Target, the DUF4145 domain-containing protein of Brevundimonas vesicularis: MQLTALSKEGYSVPNGKWTLAEFWPAASAPRVPEFLPQTVERSFVQGETNLGLHDHDEAAATMFRRALDLALKDRFPDLKGDLNKKIIKLAQDHVIPQSLADWAHEVRVIGNDGAHDLEGCTHEDAVAARDFVDAVLRYLFSLPGMIEARRLAD

Starting nanobody, numbered sequentially along its chain: EVQLVESGGGLVEAGGSLRLSCVASGLTLAYHNNAWFRQVPGQEREFVSHIDAFRGTRYYADSVKGRFTISRDNAKNAMYLQMNELKPDDTAVYYCAAGPYFVDPPGLESGYDFWGQGTQVTVSS

Folding the sequences together gives this model.
Amino acid sequence: MQLTALSKEGYSVPNGKWTLAEFWPAASAPRVPEFLPQTVERSFVQGETNLGLHDHDEAAATMFRRALDLALKDRFPDLKGDLNKKIIKLAQDHVIPQSLADWAHEVRVIGNDGAHDLEGCTHEDAVAARDFVDAVLRYLFSLPGMIEARRLAD
Amino acid sequence: EVQLVESGGGLVEAGGSLRLSCVASGLTLAYHNNAWFRQVPGQEREFVSHIDAFRGTRYYADSVKGRFTISRDNAKNAMYLQMNELKPDDTAVYYCAAGPYFVDPPGLESGYDFWGQGTQVTVSS
Repeated sequence: MQLTALSKEGYSVPNGKWTLAEFWPAASAPRVPEFLPQTVERSFVQGETNLGLHDHDEAAATMFRRALDLALKDRFPDLKGDLNKKIIKLAQDHVIPQSLADWAHEVRVIGNDGAHDLEGCTHEDAVAARDFVDAVLRYLFSLPGMIEARRLAD
Repeated sequence: EVQLVESGGGLVEAGGSLRLSCVASGLTLAYHNNAWFRQVPGQEREFVSHIDAFRGTRYYADSVKGRFTISRDNAKNAMYLQMNELKPDDTAVYYCAAGPYFVDPPGLESGYDFWGQGTQVTVSS
């Protein structure tokens, strides 16, 4: 039913393209993004589990980063480099919006070259990682999966 | 700078075949939805074929189903349109296009950000 809201943004969006903000349900977003590869989903769930445990913020952030790394390897197997480089290249290749790549730079455990330590990871850092990874996974998997499911059910 | 360059157009007799090529620079075609459109002067662009970045699903306009095949060669960063059983009604300028990873139903022009300059296909009766 809401697939009409997921259709071409050209009805009302200035650049004619969809953005994650336009498709994000305000109060009913699924806790785990849909249409993920099984390995990506498991790592994201492990991140959520650790985020709910006292003093497990570094483990949570690690699992969210791993989920994103697995996701990019699954969808873009020829893309080389660490996580940060991959995000930059995807934006340069016009696969993701520059605003999403800019967001990555503001998330310490993601944008810090992707290879640097998680020492001193706070709960805020882990939540920021979760929120960013959630958004990227929805953009790369959930949104396309819902659109394709609509097409197959036509 | 993104560039899409079509080639392979030309004059062919009805019933014949042509293979169009589209080579990209400045973006990786495999990471994007790709499409072919065509246009007869004075008419709107018409959707021909689409290959989805997400799962590689192929879509065709009804007028070309069974005759045309879209494909992609990732090593060459190229896509192709194999056109068989050509008809005079297939005469047009053919454009390749690439668009966002997620997109509206195939065939909407606004779903593609990058376009080639076109290659002429002329099918004689």

All structures and binding outcomes below were predicted by computation, and none was measured.

## Round 1: F102→L + D104→A

In the binder's CDR3, F102 lay against target Y139 and L143, and D104 grazed target R151. The pair was entered as no predicted change from the starting design, which remained the current lead.

L102 added target P144, and the A104 backbone hydrogen-bonded to target R151, but binder D52 lost its salt bridge to that arginine. Gains and losses may have cancelled.

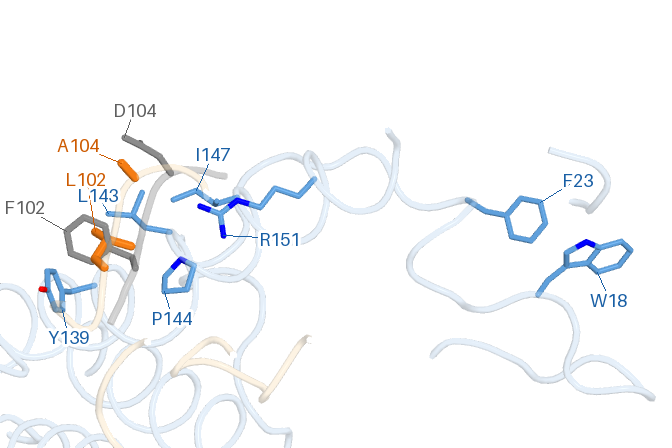
F102→L + D104→A near target Y139, L143 and R151, with old side chains gray, new ones orange and target residues blue. Here and below, any dashes link polar atoms that lie close in one sampled model; the text goes by what most predictions agree on, which may be fewer bonds.

## Round 2: Y101→I + F102→L

Binder Y101 touched target R75, L140 and P144, hydrogen-bonding to R75 and the L140 backbone, while F102 met target Y139 and L143. With both mutations in place, the binder was predicted to bind more tightly and became the current lead.

I101 gave up the hydrogen bonds and settled against target Y139 and L140, and L102 again added target P144. Aliphatic side chains may fit this largely nonpolar helical surface better, though neither mutation was tested alone.

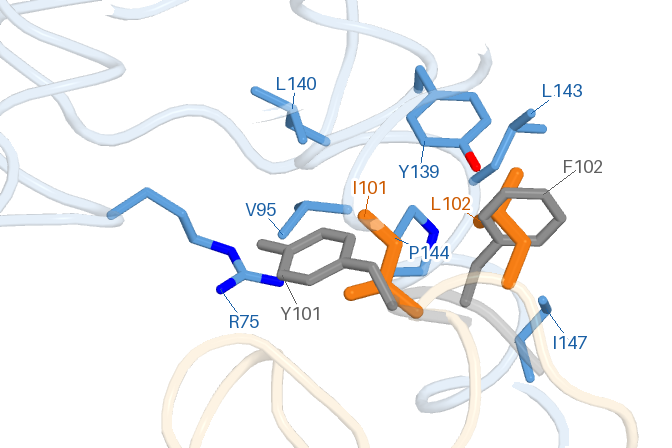
Y101→I + F102→L near target R75, Y139, L140 and P144.

## Round 3: I101→V + V103→N

Binder I101 rested on target Y139 and L140, and V103 brushed target I147 and R151. The variant was expected to bind less tightly than the current lead and was dropped.

The binder shifted, V101 reached only target P144, and binder F54 moved from target F141 and P144 to R75 and F76. Valine may have been too short to hold the loop in place.

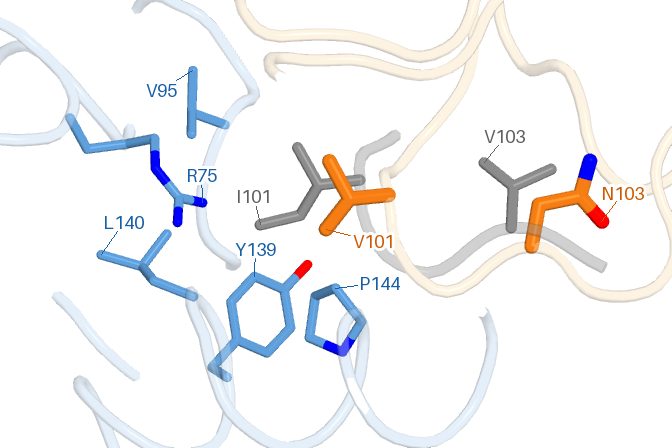
I101→V + V103→N with target Y139, L140 and P144.

## Round 4: L27→I + Y31→K

In CDR1, L27 grazed target D93, and Y31 lay against target F76 and V95. Set against the current lead, the variant's predicted binding was far inferior, and it was discarded.

I27 met target H94, while K31 touched target F76, L90 and V95 and formed a salt bridge with D93. These added contacts did not explain the drop, though burying a charge in place of an aromatic ring could be costly.

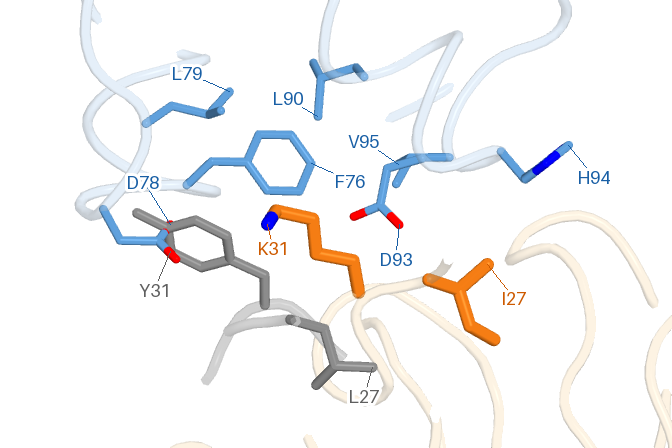
L27→I + Y31→K near target F76, D93, H94 and V95.

## Round 5: P100→S + P106→I

In CDR3, P100 had no steady target contact, and P106 leaned on target R151. The entry for this pair was a predicted improvement, making it the current lead.

S100 brushed target Y139, I106 stayed on target R151, and binder A53 lost a backbone hydrogen bond to target R75. The contacts offered little explanation, but removing two prolines may have let the loop settle more comfortably.

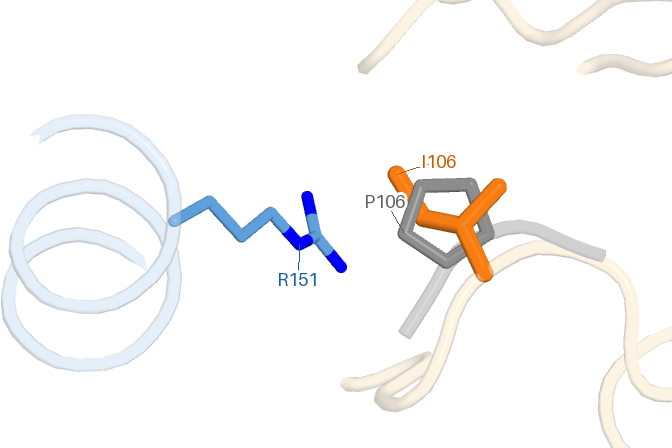
P106→I beside target R151, with the old binder overlaid on the new pose.

## Round 6: S100→A + G111→P

Binder S100 touched target Y139 only lightly, and G111, also in CDR3, had no lasting contact. Once both were mutated, the modelled binder held the target more loosely, so the current lead stood.

Neither new residue engaged the target. The pose moved, separating binder Y31, I101 and L102 from target L90, L140 and Y139, respectively. A rigid proline replacing glycine, or the missing serine hydroxyl, may have reshaped the loop.

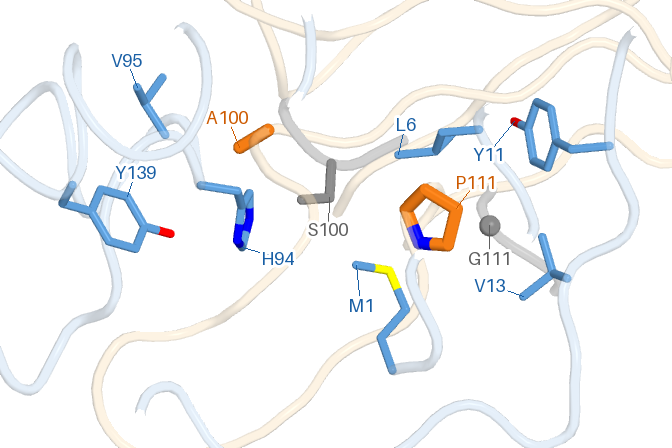
S100→A + G111→P with target H94, V95 and Y139.

## Round 7: L102→F + I106→P

Binder L102 contacted target Y139, L143, P144 and I147, and I106 contacted target R151. Restoring both starting residues was expected to weaken binding relative to the current lead, and they were not kept.

Both positions retained their partners, but binder Y31 lost target L90, and F54 traded target F141 and P144 for F76. The shape of CDR3 seemed to influence how the other loops sat.

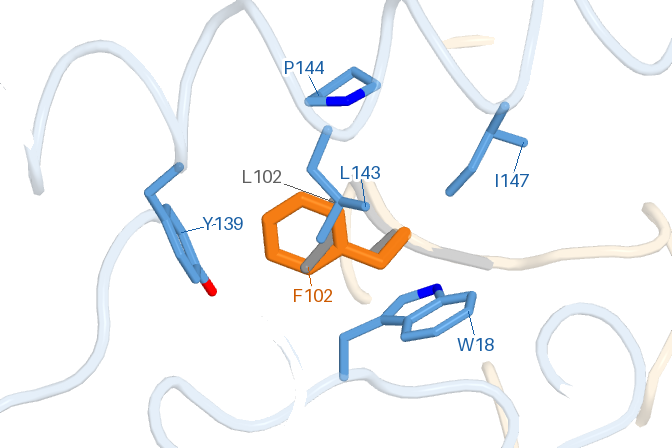
L102→F among target Y139, L143, P144 and I147.

## Round 8: L102→V + G111→Q

Binder L102 spanned target Y139, L143, P144 and I147, while G111 had no steady partner. Compared with the current lead, the variant was indistinguishable in predicted binding and was not adopted.

V102 kept only target L143 and P144, Q111 stayed free, and binder I101 lost target P144. A new salt bridge from binder D104 to target R150 may have offset the reduced packing.

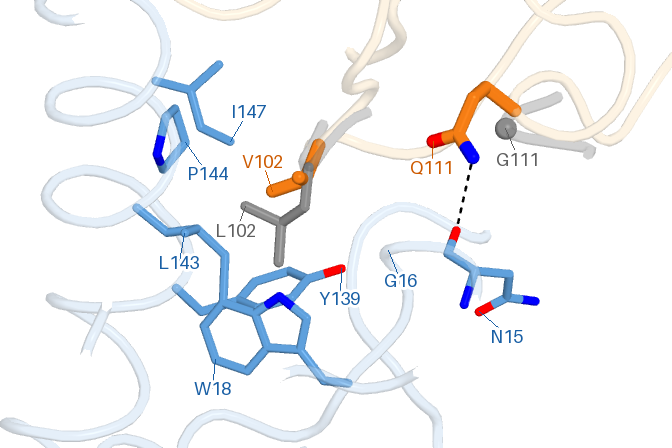
L102→V + G111→Q with target W18, Y139, L143 and P144.

## Round 9: T28→K + F54→N + D104→F

T28 in CDR1 hydrogen-bonded to target D93 through backbone and side chain. F54 in CDR2 covered target F141, P144 and G145, and D104 touched target I147. The trio was entered as a large predicted regression from the current lead and set aside.

K28 lost both hydrogen bonds, N54 merely brushed target R75 and E148, and F104 stayed on target I147. Losing the polar anchor, the aromatic packing or both probably mattered.

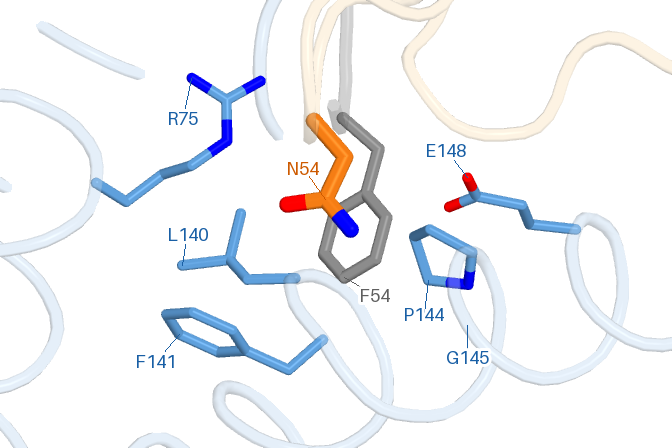
F54→N near target R75, F141, P144 and G145.

## Round 10: Y31→L + Y59→G

Binder Y31 sat against target F76, L90 and V95, and Y59 in CDR2 lay against target R151. With both tyrosines replaced, the binder was predicted to bind far more loosely, and the current lead was retained.

L31 no longer reached target L90, and G59 made no steady contact. The smaller residues likely left both patches less covered, although their effects could not be separated.

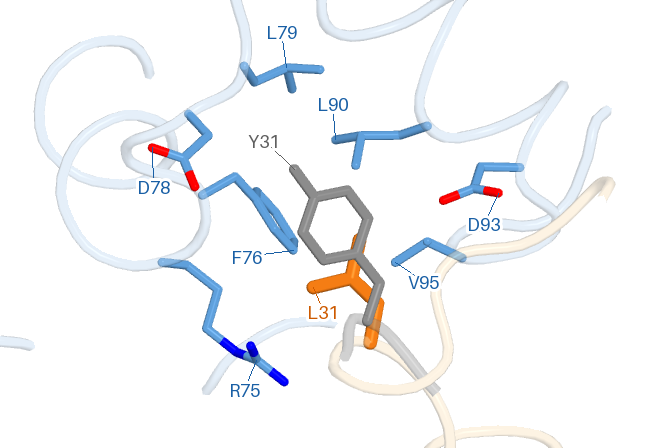
Y31→L near target F76, L90 and V95.

## Round 11: H32→Y + D52→E + A53→G

H32 in CDR1 lay against target D93 and H94 and hydrogen-bonded to their backbones. In CDR2, D52 formed a salt bridge with target R151, and A53 grazed target R75. The variant was expected to bind far less tightly than the current lead and was dropped.

It could not be placed reliably on the target, so no contacts were available to explain the result.

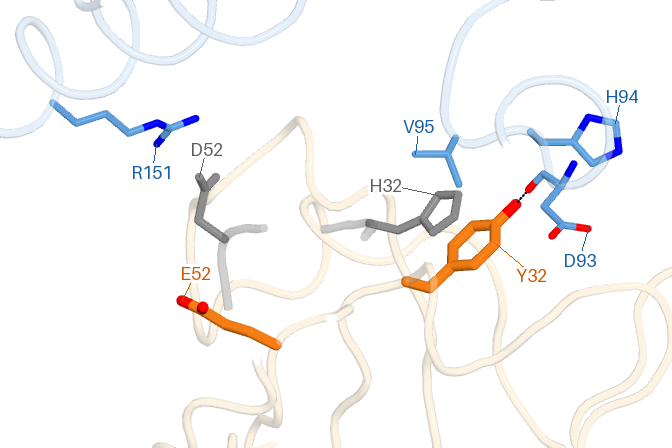
H32→Y + D52→E with target D93, H94, V95 and R151.

## Round 12: D52→E + F54→Q + D104→K

Binder D52 paired with target R151, F54 rested on target F141, P144 and G145, and D104 met target I147. Against the current lead, computed binding proved far inferior, and the variant was discarded.

E52 kept the salt bridge but lay near the like-charged target E148. Q54 left the nonpolar patch to hydrogen-bond with target R75, and K104 still touched target I147. As in round 9, the missing ring was a plausible cause, and lysine may also have been unwelcome near target R150 and R151.

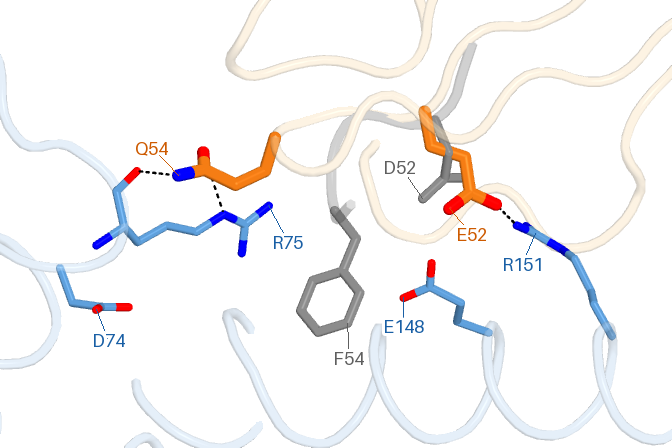
D52→E + F54→Q near target R75, E148 and R151, with the old binder overlaid on the new pose.

## Round 13: L102→M + V103→E

Binder L102 touched target Y139, L143, P144 and I147, and the V103 backbone hydrogen-bonded to target R151. This entry was a predicted regression, leaving the current lead unchanged.

M102 lost target I147, E103 kept the backbone bond, and binder D104 gained a salt bridge to target R150. Valine had lost the I147 contact harmlessly in round 8, so methionine's flexibility or the added charge seemed likelier causes.

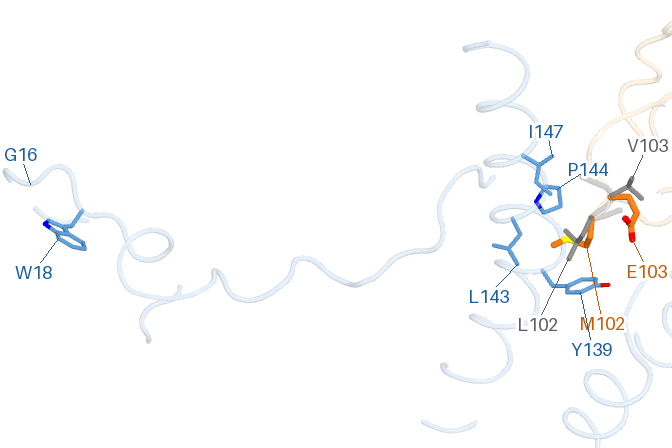
L102→M + V103→E near target Y139, L143, P144 and I147.

## Round 14: I101→Y + D104→G

Binder I101 lay on target Y139, L140 and P144, and D104 on target I147. Once these mutations were made, modelled binding was looser than the current lead's, and neither was kept.

Y101 regained its hydrogen bonds to target R75 and L140, and G104 exchanged target I147 for a backbone bond to R151. Binder H32 lost its hydrogen bond to target H94. Tyrosine's wider contacts did not rescue the pair, and its bulk or glycine's flexibility may have disturbed the fit.

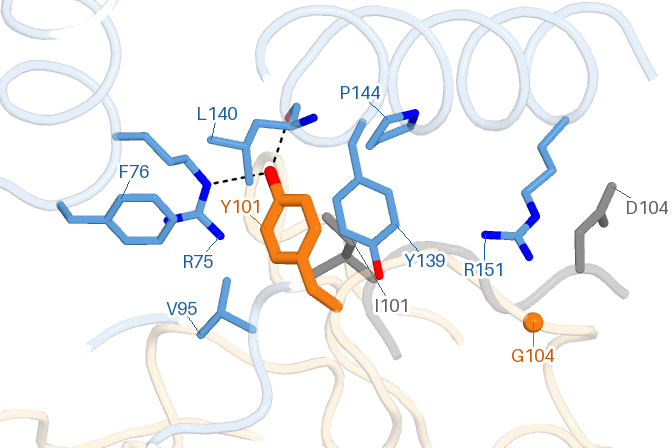
I101→Y + D104→G near target R75, Y139, L140 and R151.

## Round 15: A30→S + V103→L + L108→D

A30 in CDR1 and L108 in CDR3 had no steady target contact, while V103 bonded through its backbone to target R151. Set against the current lead, the variant's predicted binding was superior, and all three mutations were carried forward.

L103 kept the backbone bond, and S30 and D108 stayed off the target. Binder H32 lost its hydrogen bond to target H94, and D104 gained a salt bridge to target R150. That bridge had appeared without improvement in rounds 8 and 13, so the contacts did not fully explain the gain.

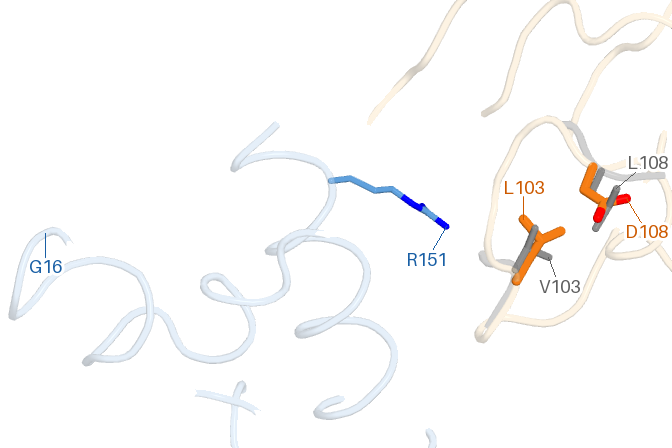
V103→L + L108→D with target G16 and R151.

## Final design

The round 15 variant was the best overall, with a confidently modelled interface and far better predicted binding than the start. It carried A30→S + P100→S + Y101→I + F102→L + V103→L + P106→I + L108→D.

Final sequence: EVQLVESGGGLVEAGGSLRLSCVASGLTLSYHNNAWFRQVPGQEREFVSHIDAFRGTRYYADSVKGRFTISRDNAKNAMYLQMNELKPDDTAVYYCAAGSILLDPIGDESGYDFWGQGTQVTVSS

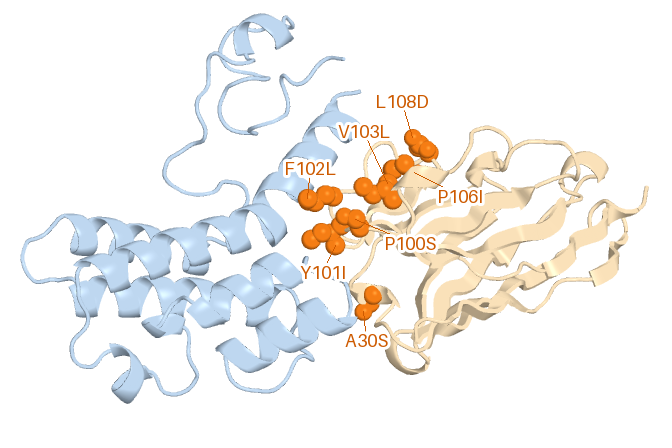
The final complex, with the target pale blue, the binder pale orange and side chains differing from the start as orange spheres.

## What the predictions favored

Mutations always came in groups, so preferences at single positions remained inferences. In CDR3, the predictions favored branched aliphatic residues, I101 and L102, against target Y139, L140, L143 and P144, along with serine at 100 and isoleucine at 106 in place of prolines. Elsewhere they favored aromatic rings, with binder Y31 on target F76, L90 and V95, F54 on target F141, P144 and G145, and Y59 on target R151.

Polar contacts completed the interface. Binder T28 and H32 hydrogen-bonded to target D93, and binder R55 and T57 engaged target E148. Target R151 was held by binder D52, D104 and the backbone at 103, with D104 also reaching target R150.

The predictions disfavored variants that removed the rings at binder positions 31, 54 or 59, put valine or tyrosine at 101, placed asparagine or glutamate at 103, or introduced proline at 106 or 111. New hydrogen bonds and salt bridges did not reliably make up for lost nonpolar fit.